A binder for this orphan protein from an unclassified Pseudoalteromonas faces a chemically mixed site. An exposed strand offers backbone hydrogen bonds and a few hydrophobic side chains, while the neighbouring strands, loops and helices set acids and bases close together. The binder has to cover the nonpolar patches while accommodating charges of both signs.

Target sequence: MLKLNEEAITDVITATEIRRKCPEFNTMVLNEAQMEQRFQQWLQRQNIKCNAQDRDGLFRRDVTFTKGDIYTIAELKHTSSTRQDIEAAIGQLLRYQLYPLAQKPGDELLIVSGNIPEKEDIQWLKLIKERLDLPLSFLYESEGKNDFLSVED

Starting design, an 81-residue minibinder: GLSDEELLRRLRRVARRALRRYRREEEGDEEDVSEEDYRNAPVYLRYDEDAPPSPNIERWIAYVEFQGEGYEVKLEYTIRR

Predicted starting complex, target first:
């Protein structure tokens, strides 16, 4: 007998609002969503199991995974530039890591950007990691959309 | 409760069904658009990070692509204890 599900019974799912979105908004949202799927597939090809929209109390993180005992919380962004992707992702990652209700902090905090970084973006990431003592890492999607690359190799 | 995979599957199903009703009622969609076309529509799910946290209600956003158009469908459900 299992009693674990009696306390968290999901009721009927209801659609509360529907809006048609303009083409520009749809393109941006779809680009990020499609990159998220490609990132999960990229992890799977390396035999790394991941969880999408992974629950931690009242929050759900974009993608979480464990590689070699290192638990990573990944935030994916595909805005107009790497700078904007970094800015948008850091706030979310800090929430998941440090907000008082967080129960599952990461060993690493990963930004996954859909944009190729400039030299200054790379320097900025290094300073953020060093000055704020954050276990921050960064990947960006290759131009051919077939790989995710680090900035140091 | 439901496994995360079963939850996501149900969220997608509700989003597609809601889109079908919306298009028929609000946009005058043609009756010859098949149920199968709606069931195969790509759906991308994201948890609604802008909603206030609630211990009893979870909210999601489904982005549905259908016939070259994009739709945002807000979804919610109550968690009973």
């Amino acid at each position: 007998m299992l009693k674990l599900n009696e306390e968290a019974i999901t009721d009927v799912i209801t659609a509360t609002e529907i809006r048609r979105k303009c083409p520009e908004f749809n393109t941006m949202v779809l680009n990020e969503a499609q990159m998220e799927q490609r990132f999960q597939q990229w992890l799977q090809r390396q035999n790394i199991k991941c969880n999408a929209q992974d629950r931690d109390g009242l929050f759900r993180r974009d993608v979480t995974f464990t590689k070699g005992d290192i638990y990573t919380i990944a935030e994916l962004k595909h805005t107009s530039s790497t700078r904007q992707d970094i800015e948008a992702a850091i706030g979310q990652l800090l929430r998941y890591q440090l907000y008082p209700l967080a129960q599952k902090p990461g060993d690493e905090l990963l930004i996954v950007s859909g944009n190729i970084p400039e030299k200054e973006d790379i320097q900025w990431l290094k300073l953020i990691k060093e000055r704020l003592d954050l276990p921050l890492s960064f990947l960006y999607e290759s131009e051919g959309k077939n790989d995710f690359l680090s900035v140091e190799d | 409760g439901l496994s995360d995979e079963e939850l996501l599957r149900r969220l997608r199903r509700v989003a597609r069904r809601a889109l079908r009703r919306y298009r028929r009622e609000e946009e005058g969609d043609e009756e010859d658009v098949s149920e199968e076309d709606y069931r195969n529509a790509p759906v991308y799910l994201r948890y609604d990070e802008d909603a206030p946290p609630s211990p009893n209600i979870e909210r999601w956003i489904a982005y549905v692509e259908f016939q070259g158009e994009g739709y945002e469908v807000k979804l919610e459900y109550t968690i009973r204890r």

Nothing here is measured: every structure and every outcome is a computed prediction.

At the start, the binder's third strand pairs with the target backbone between I9 and K21, and its first helix covers target I13 and I18. Its other two strands reach the target's helical face around V29 and A33 and a charged region around R60. Each candidate is made from the best design so far, called the baseline, and compared with it.

Consider E76→S, which is predicted to leave binding about where it is. This third-strand position keeps its backbone hydrogen bond to target T14, although serine no longer rests against target T16. That side-chain contact appears dispensable, and the baseline stays as it is.

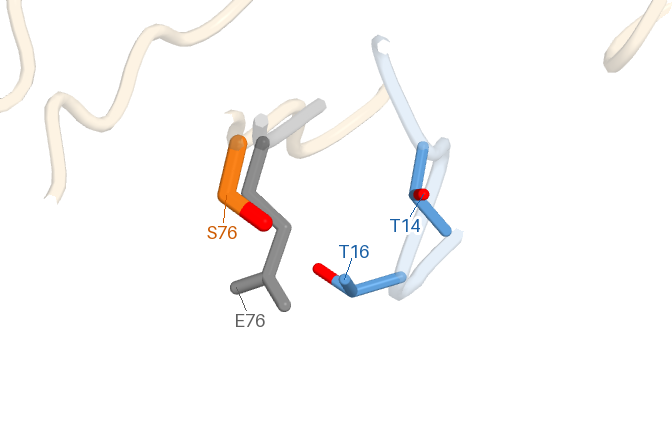
E76→S beside target T14 and T16, with the old side chain in gray, the new one in orange and target residues in blue. Throughout, dashed lines are the polar contacts of just the one model drawn; the text goes by what most predictions agree on, which may be fewer bonds.

Introducing E72→Y is expected to leave binding essentially intact. On the same strand, the glutamate forms salt bridges with target R19 and K21. Tyrosine gives these up but lies against R19 and preserves the backbone pairing, so packing may compensate for the lost charge. The change is not kept.

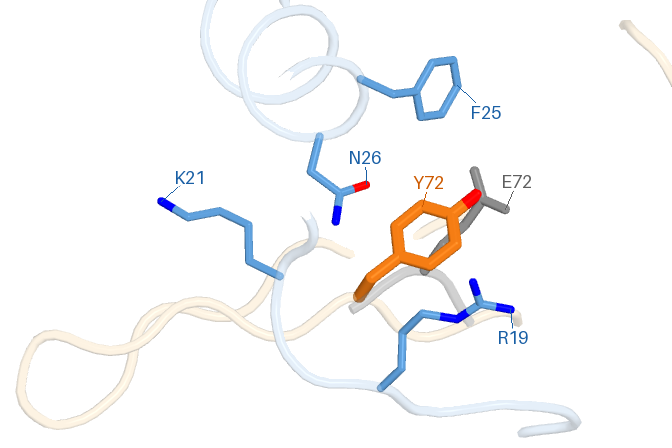
E72→Y with target R19, K21, F25 and N26.

E69→Q, V73→Y, I79→E and R80→K together: a worse binder, by prediction. In the third strand, position 69 shifts from target R20 to K21, and position 73 from target I18 to R19. In the tail, E79 gains a salt bridge to target R55, while K80 bonds to target D11 in place of the backbone pairing with I9. Binder Y22 also leaves target I18, and binder G70 unpairs from target K21. The strand seems to sit less well, though no single change can be blamed, and the set is dropped.

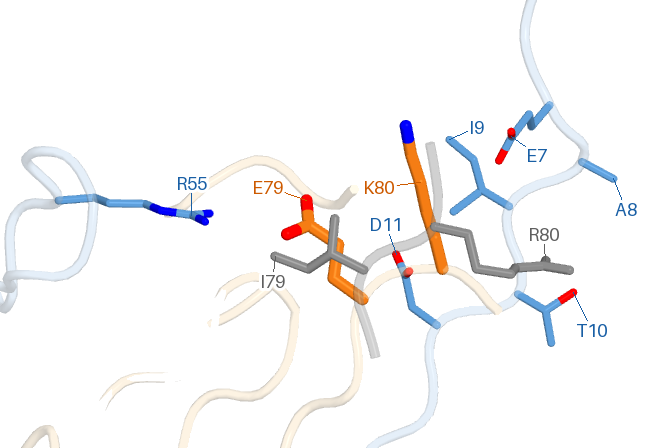
R80→K and I79→E near target E7 through D11 and R55.

In the modelled complex, the R10→W variant is roughly neutral for affinity. The arginine in the first helix only grazes target I13, whereas tryptophan settles on both V12 and I13. Contacts slip elsewhere, including the backbone bond from binder T78 to target D11, which may offset the added hydrophobic cover. The baseline keeps R10.

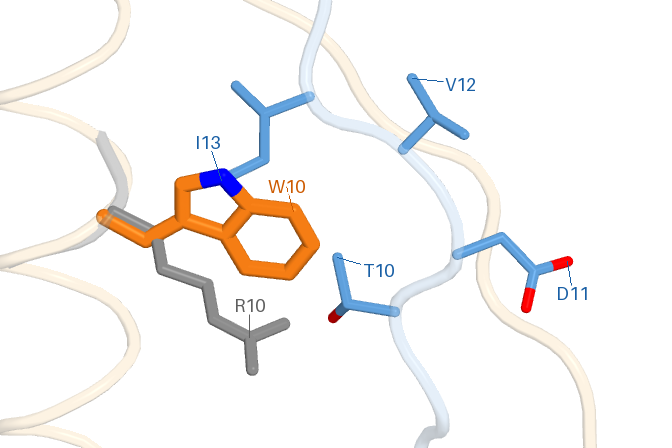
R10→W with target T10, D11, V12 and I13.

Consider L11→F, V14→F, A18→F and Y22→V, which together worsen predicted binding. In the baseline's first helix, L11 and V14 cover target I13, A18 brushes target A15 and I18, and Y22 rests on I18. The candidate cannot be placed on the target with confidence, so its contacts are unknown. Three new phenyl rings may overcrowd this face, but that is only an inference. None of the changes is kept.

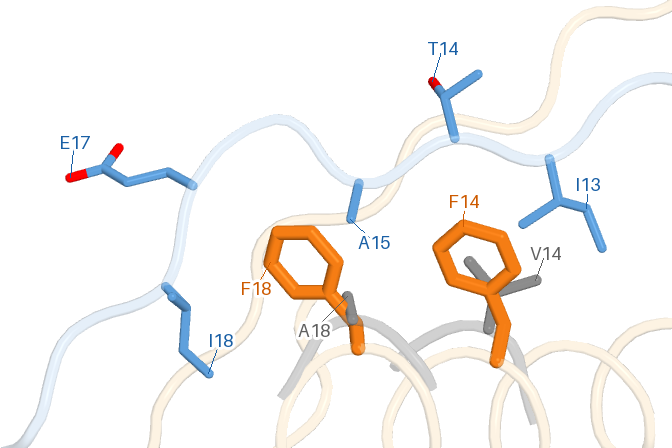
V14→F and A18→F with target I13, T14, A15, E17 and I18.

Introducing E65→R is predicted to raise binding. The second-strand glutamate lies against target L30, while arginine makes only glancing contact with N26 and L30, so the local contacts do not explain the gain. Farther away, binder D4 gains a salt bridge to target R60 and binder Y47 a hydrogen bond to the backbone of target L58, suggesting a small reseating. This candidate becomes the baseline.

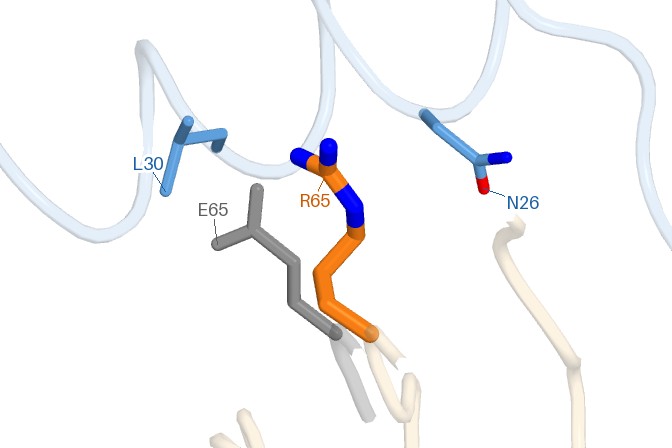
E65→R beside target N26 and L30.

E49→D: a better binder, as computed. In the loop after the first strand, glutamate hydrogen-bonds to target Q92 and Y96 and forms a salt bridge with R95, but sits near the like charge of target D62. The shorter aspartate keeps the Y96 bond and clears D62, although it loses the salt bridge and lies near target E75. A shorter reach may fit this crowded set of charges better. D49 joins the baseline.

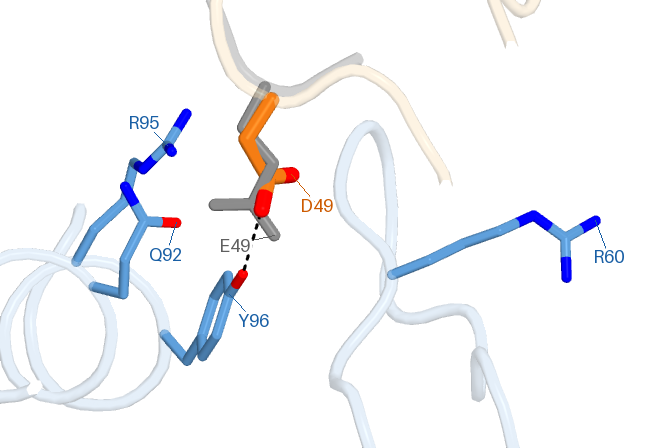
E49→D among target R60, Q92, R95 and Y96.

For the binder in complex with the target, the variant combining L2→Y, R21→E, R46→K and I61→Y is predicted to enhance affinity. Near the binder's N-terminus, Y2 meets target D11 much as leucine does, and first-strand K46 retains the salt bridges to target E32 and D62. Binder positions 21, in the helix, and 61, in the second strand, have no lasting target contact before or after. The new interactions arise elsewhere: binder Y44 hydrogen-bonds to target E32, and binder D50 pairs with target R95. The credit cannot be divided, and all four changes are carried forward.

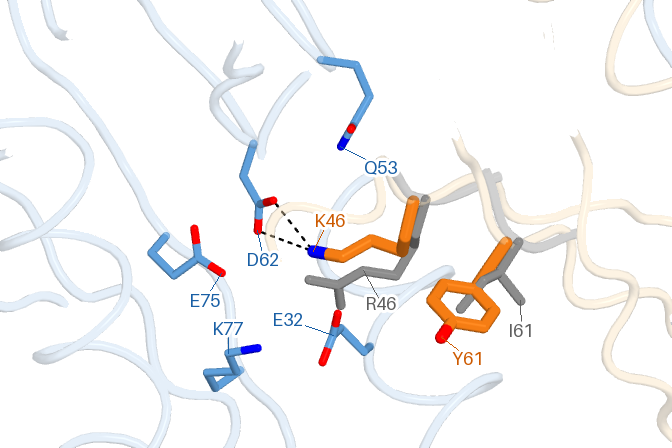
R46→K and I61→Y with target E32, Q53, D62, E75 and K77.

Consider I79→P, which tends to leave modelled binding alone. Isoleucine and proline both merely skim target D11 from the binder's tail, so there is probably little for the stiffer residue to disturb. The baseline is unchanged.

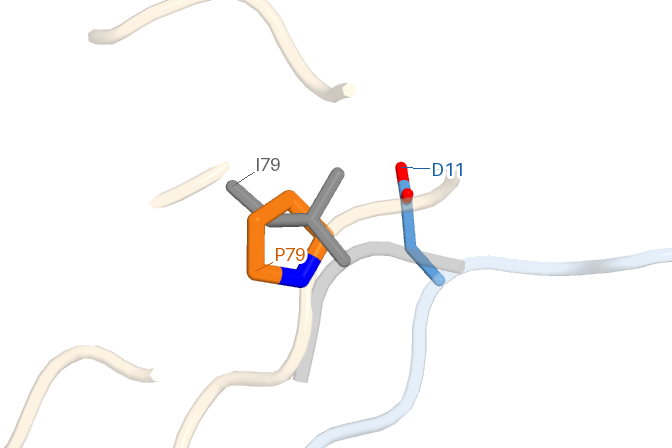
I79→P beside target D11.

Introducing Y47→E is expected to lower binding. This first-strand tyrosine lies across target F59 and R60, hydrogen-bonds to the backbone of L58, and uses its own backbone to bond to target Q53. Glutamate manages only a bond to the backbone of R60. An acid might seem suited to a neighbouring arginine, but the ring's broad surface apparently matters more. Y47 stays.

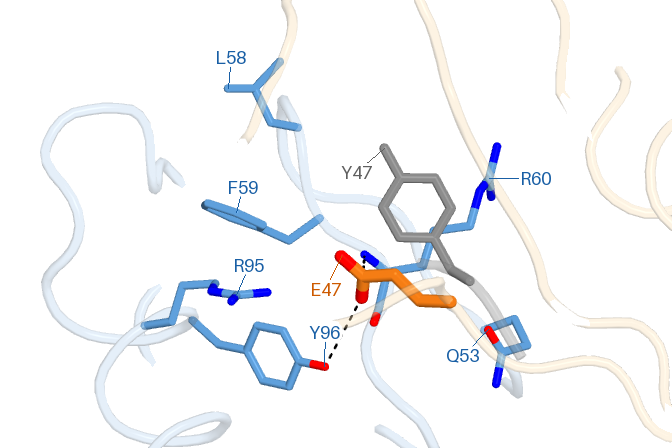
Y47→E with target Q53, L58, F59 and R60.

Y77→W: no appreciable change in predicted binding. From the third strand, either ring covers target D11 and I13 and hydrogen-bonds to D11. Both offer an aromatic face and a hydrogen-bond donor, which probably makes them interchangeable here. The baseline retains tyrosine.

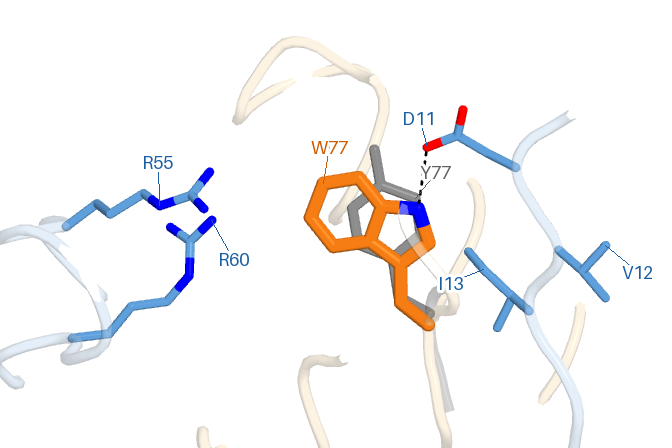
Y77→W with target D11, V12, I13, R55 and R60.

In the modelled complex, the variant carrying Y2→I, D4→G, E72→T and T78→D sharply reduces affinity. I2 lets go of target D11, and G4, in the first helix, loses the salt bridge to target R60. Both third-strand changes preserve backbone pairing, but T72 cannot form the salt bridge to target K21. Binder Y44 also loses its hydrogen bonds to target E32 and E36. The losses may add up, though their shares are unknown, and the set is discarded.

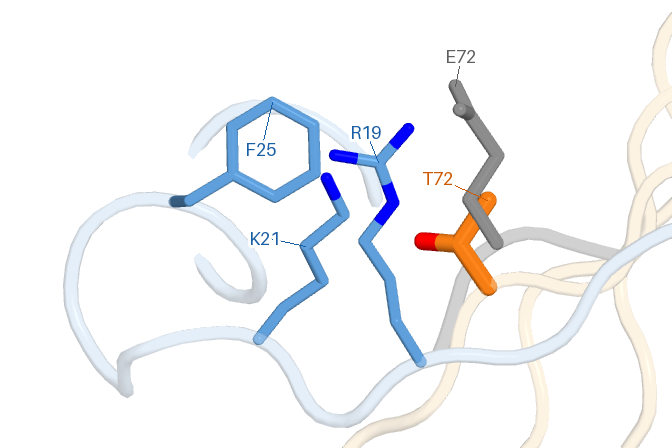
E72→T with target R19, K21 and F25.

Consider Y71→W, which greatly worsens predicted binding. The third-strand tyrosine nestles against target I18 and R20. With tryptophan, no reliable arrangement of the complex emerges, so there are no new contacts to interpret. The larger ring may not fit beside the paired strands. The baseline keeps Y71.

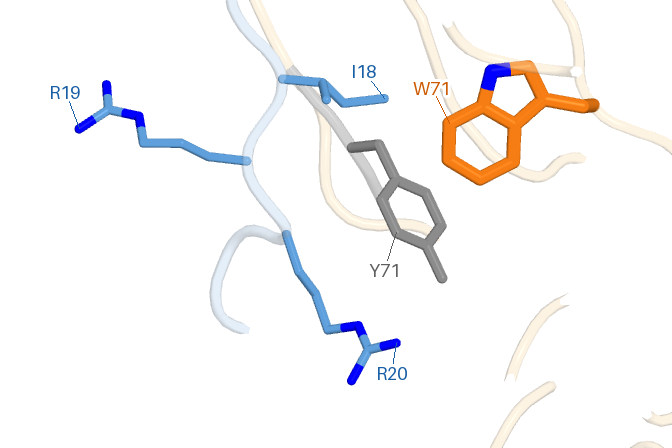
Y71→W, overlaid on the earlier design's pose, with target I18, R19 and R20.

Introducing W60→H is predicted to weaken binding. The binder's second-strand tryptophan spreads over target Q53 and R60, which histidine hardly reaches. Broad aromatic rings pack well against the flat amide and guanidinium groups of such residues, and the smaller ring probably supplies too little surface. W60 is retained.

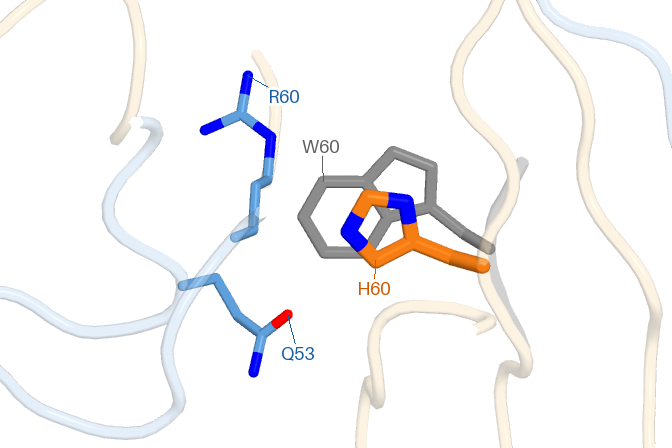
Binder W60→H beside target Q53 and R60.

K46→R, D49→E, D50→E and R65→L together: a far worse binder, by prediction. R46 pairs with target E36 instead of E32 and D62. In the loop, E49 takes up a salt bridge with target R95 while E50 loses it, and second-strand L65 still touches target L30. Binder Y44 again loses its bonds to target E32 and E36. Every charge at 46, 49 and 50 is conserved, which suggests that length matters, although the change at 65 may also contribute. The baseline stands.

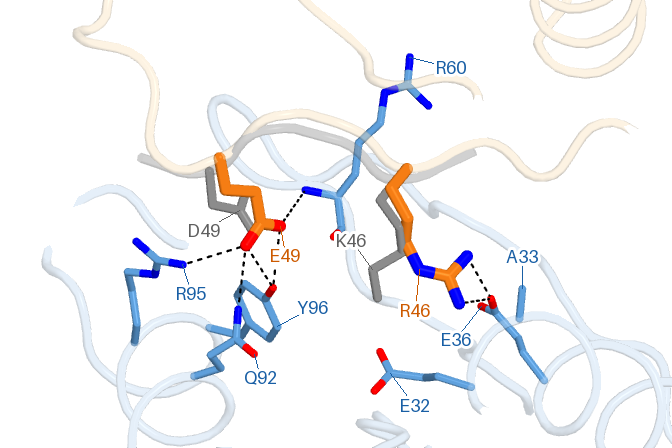
D49→E and K46→R with target E32, E36, R60, Q92, R95 and Y96.

For the bound complex, the Y44→L variant is computed to reduce affinity severely. From the first strand, tyrosine lies along target V29, E32, A33 and E36 and hydrogen-bonds to both glutamates. Leucine keeps only the nonpolar contacts with V29 and A33, so hydrophobicity alone seems insufficient on this helix. Y44 stays.

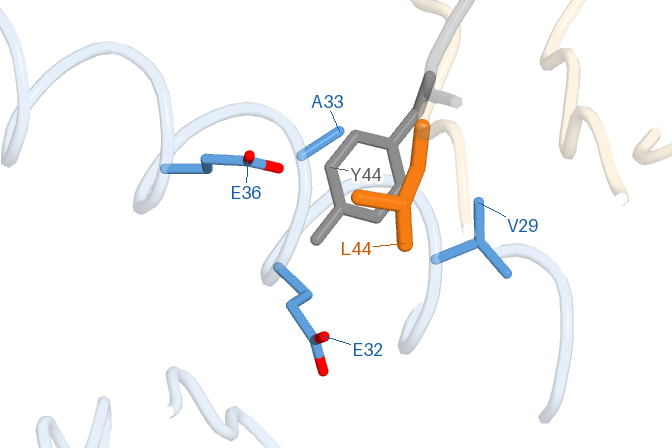
Y44→L against target V29, E32, A33 and E36.

Consider I79→R, which is expected to leave binding much the same. The tail isoleucine has only marginal contact with target D11, and arginine ends up near the like charges of target R55 and R60. An exposed, mobile tail may tolerate that repulsion, consistent with its indifference to proline. The change is not adopted.

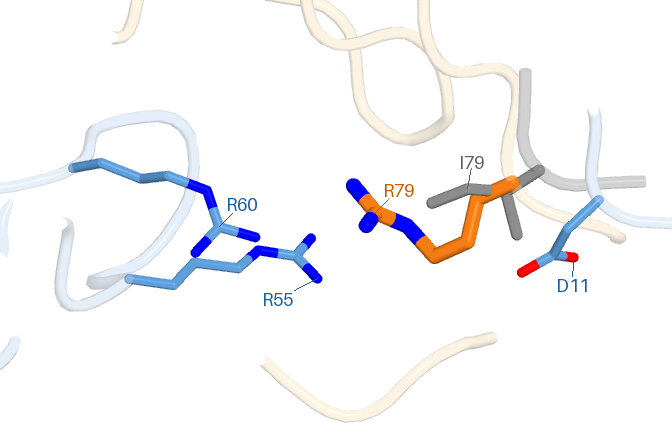
I79→R with target D11, R55 and R60.

The best design overall carries L2→Y, R21→E, R46→K, E49→D, I61→Y and E65→R. It is predicted to bind far better than the start, and its interface is modelled with confidence.

Final sequence: GYSDEELLRRLRRVARRALREYRREEEGDEEDVSEEDYRNAPVYLKYDDDAPPSPNIERWYAYVRFQGEGYEVKLEYTIRR

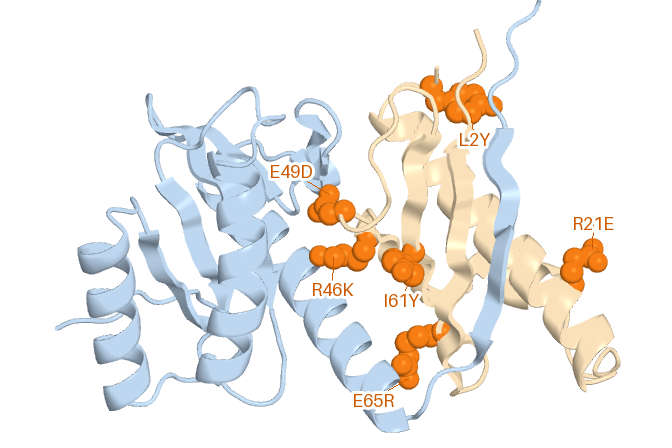
The whole final complex, with the target in pale blue, the binder in pale orange and side chains that differ from the start as orange spheres.

The predictions favor a binder whose third strand pairs with the target backbone from V12 to K21, with binder L11, V14, Y22 and V73 covering target I13 and I18. Single changes make the clearest case for four binder aromatics: Y44, whose ring and hydroxyl suit the helix bearing target E32 and E36; Y47 and W60, which give broad cover around target R60; and Y71, against target I18 and R20. Among the binder's charged residues, the predictions prefer aspartate at 49 and arginine at 65 to glutamate. The salt bridges from binder D4, K46 and D50 also look worth preserving, though the evidence comes only from combined changes.

Binder positions 10, 72, 76, 77 and 79 tolerate the single changes tried, without predicted gain. The changes to avoid are shrinking the rings or removing them at 44, 47 and 60, and enlarging the ring at 71. On weaker evidence, it is also best not to load the first helix with phenylalanines, or to assume that a longer side chain of the same charge will find the same partner.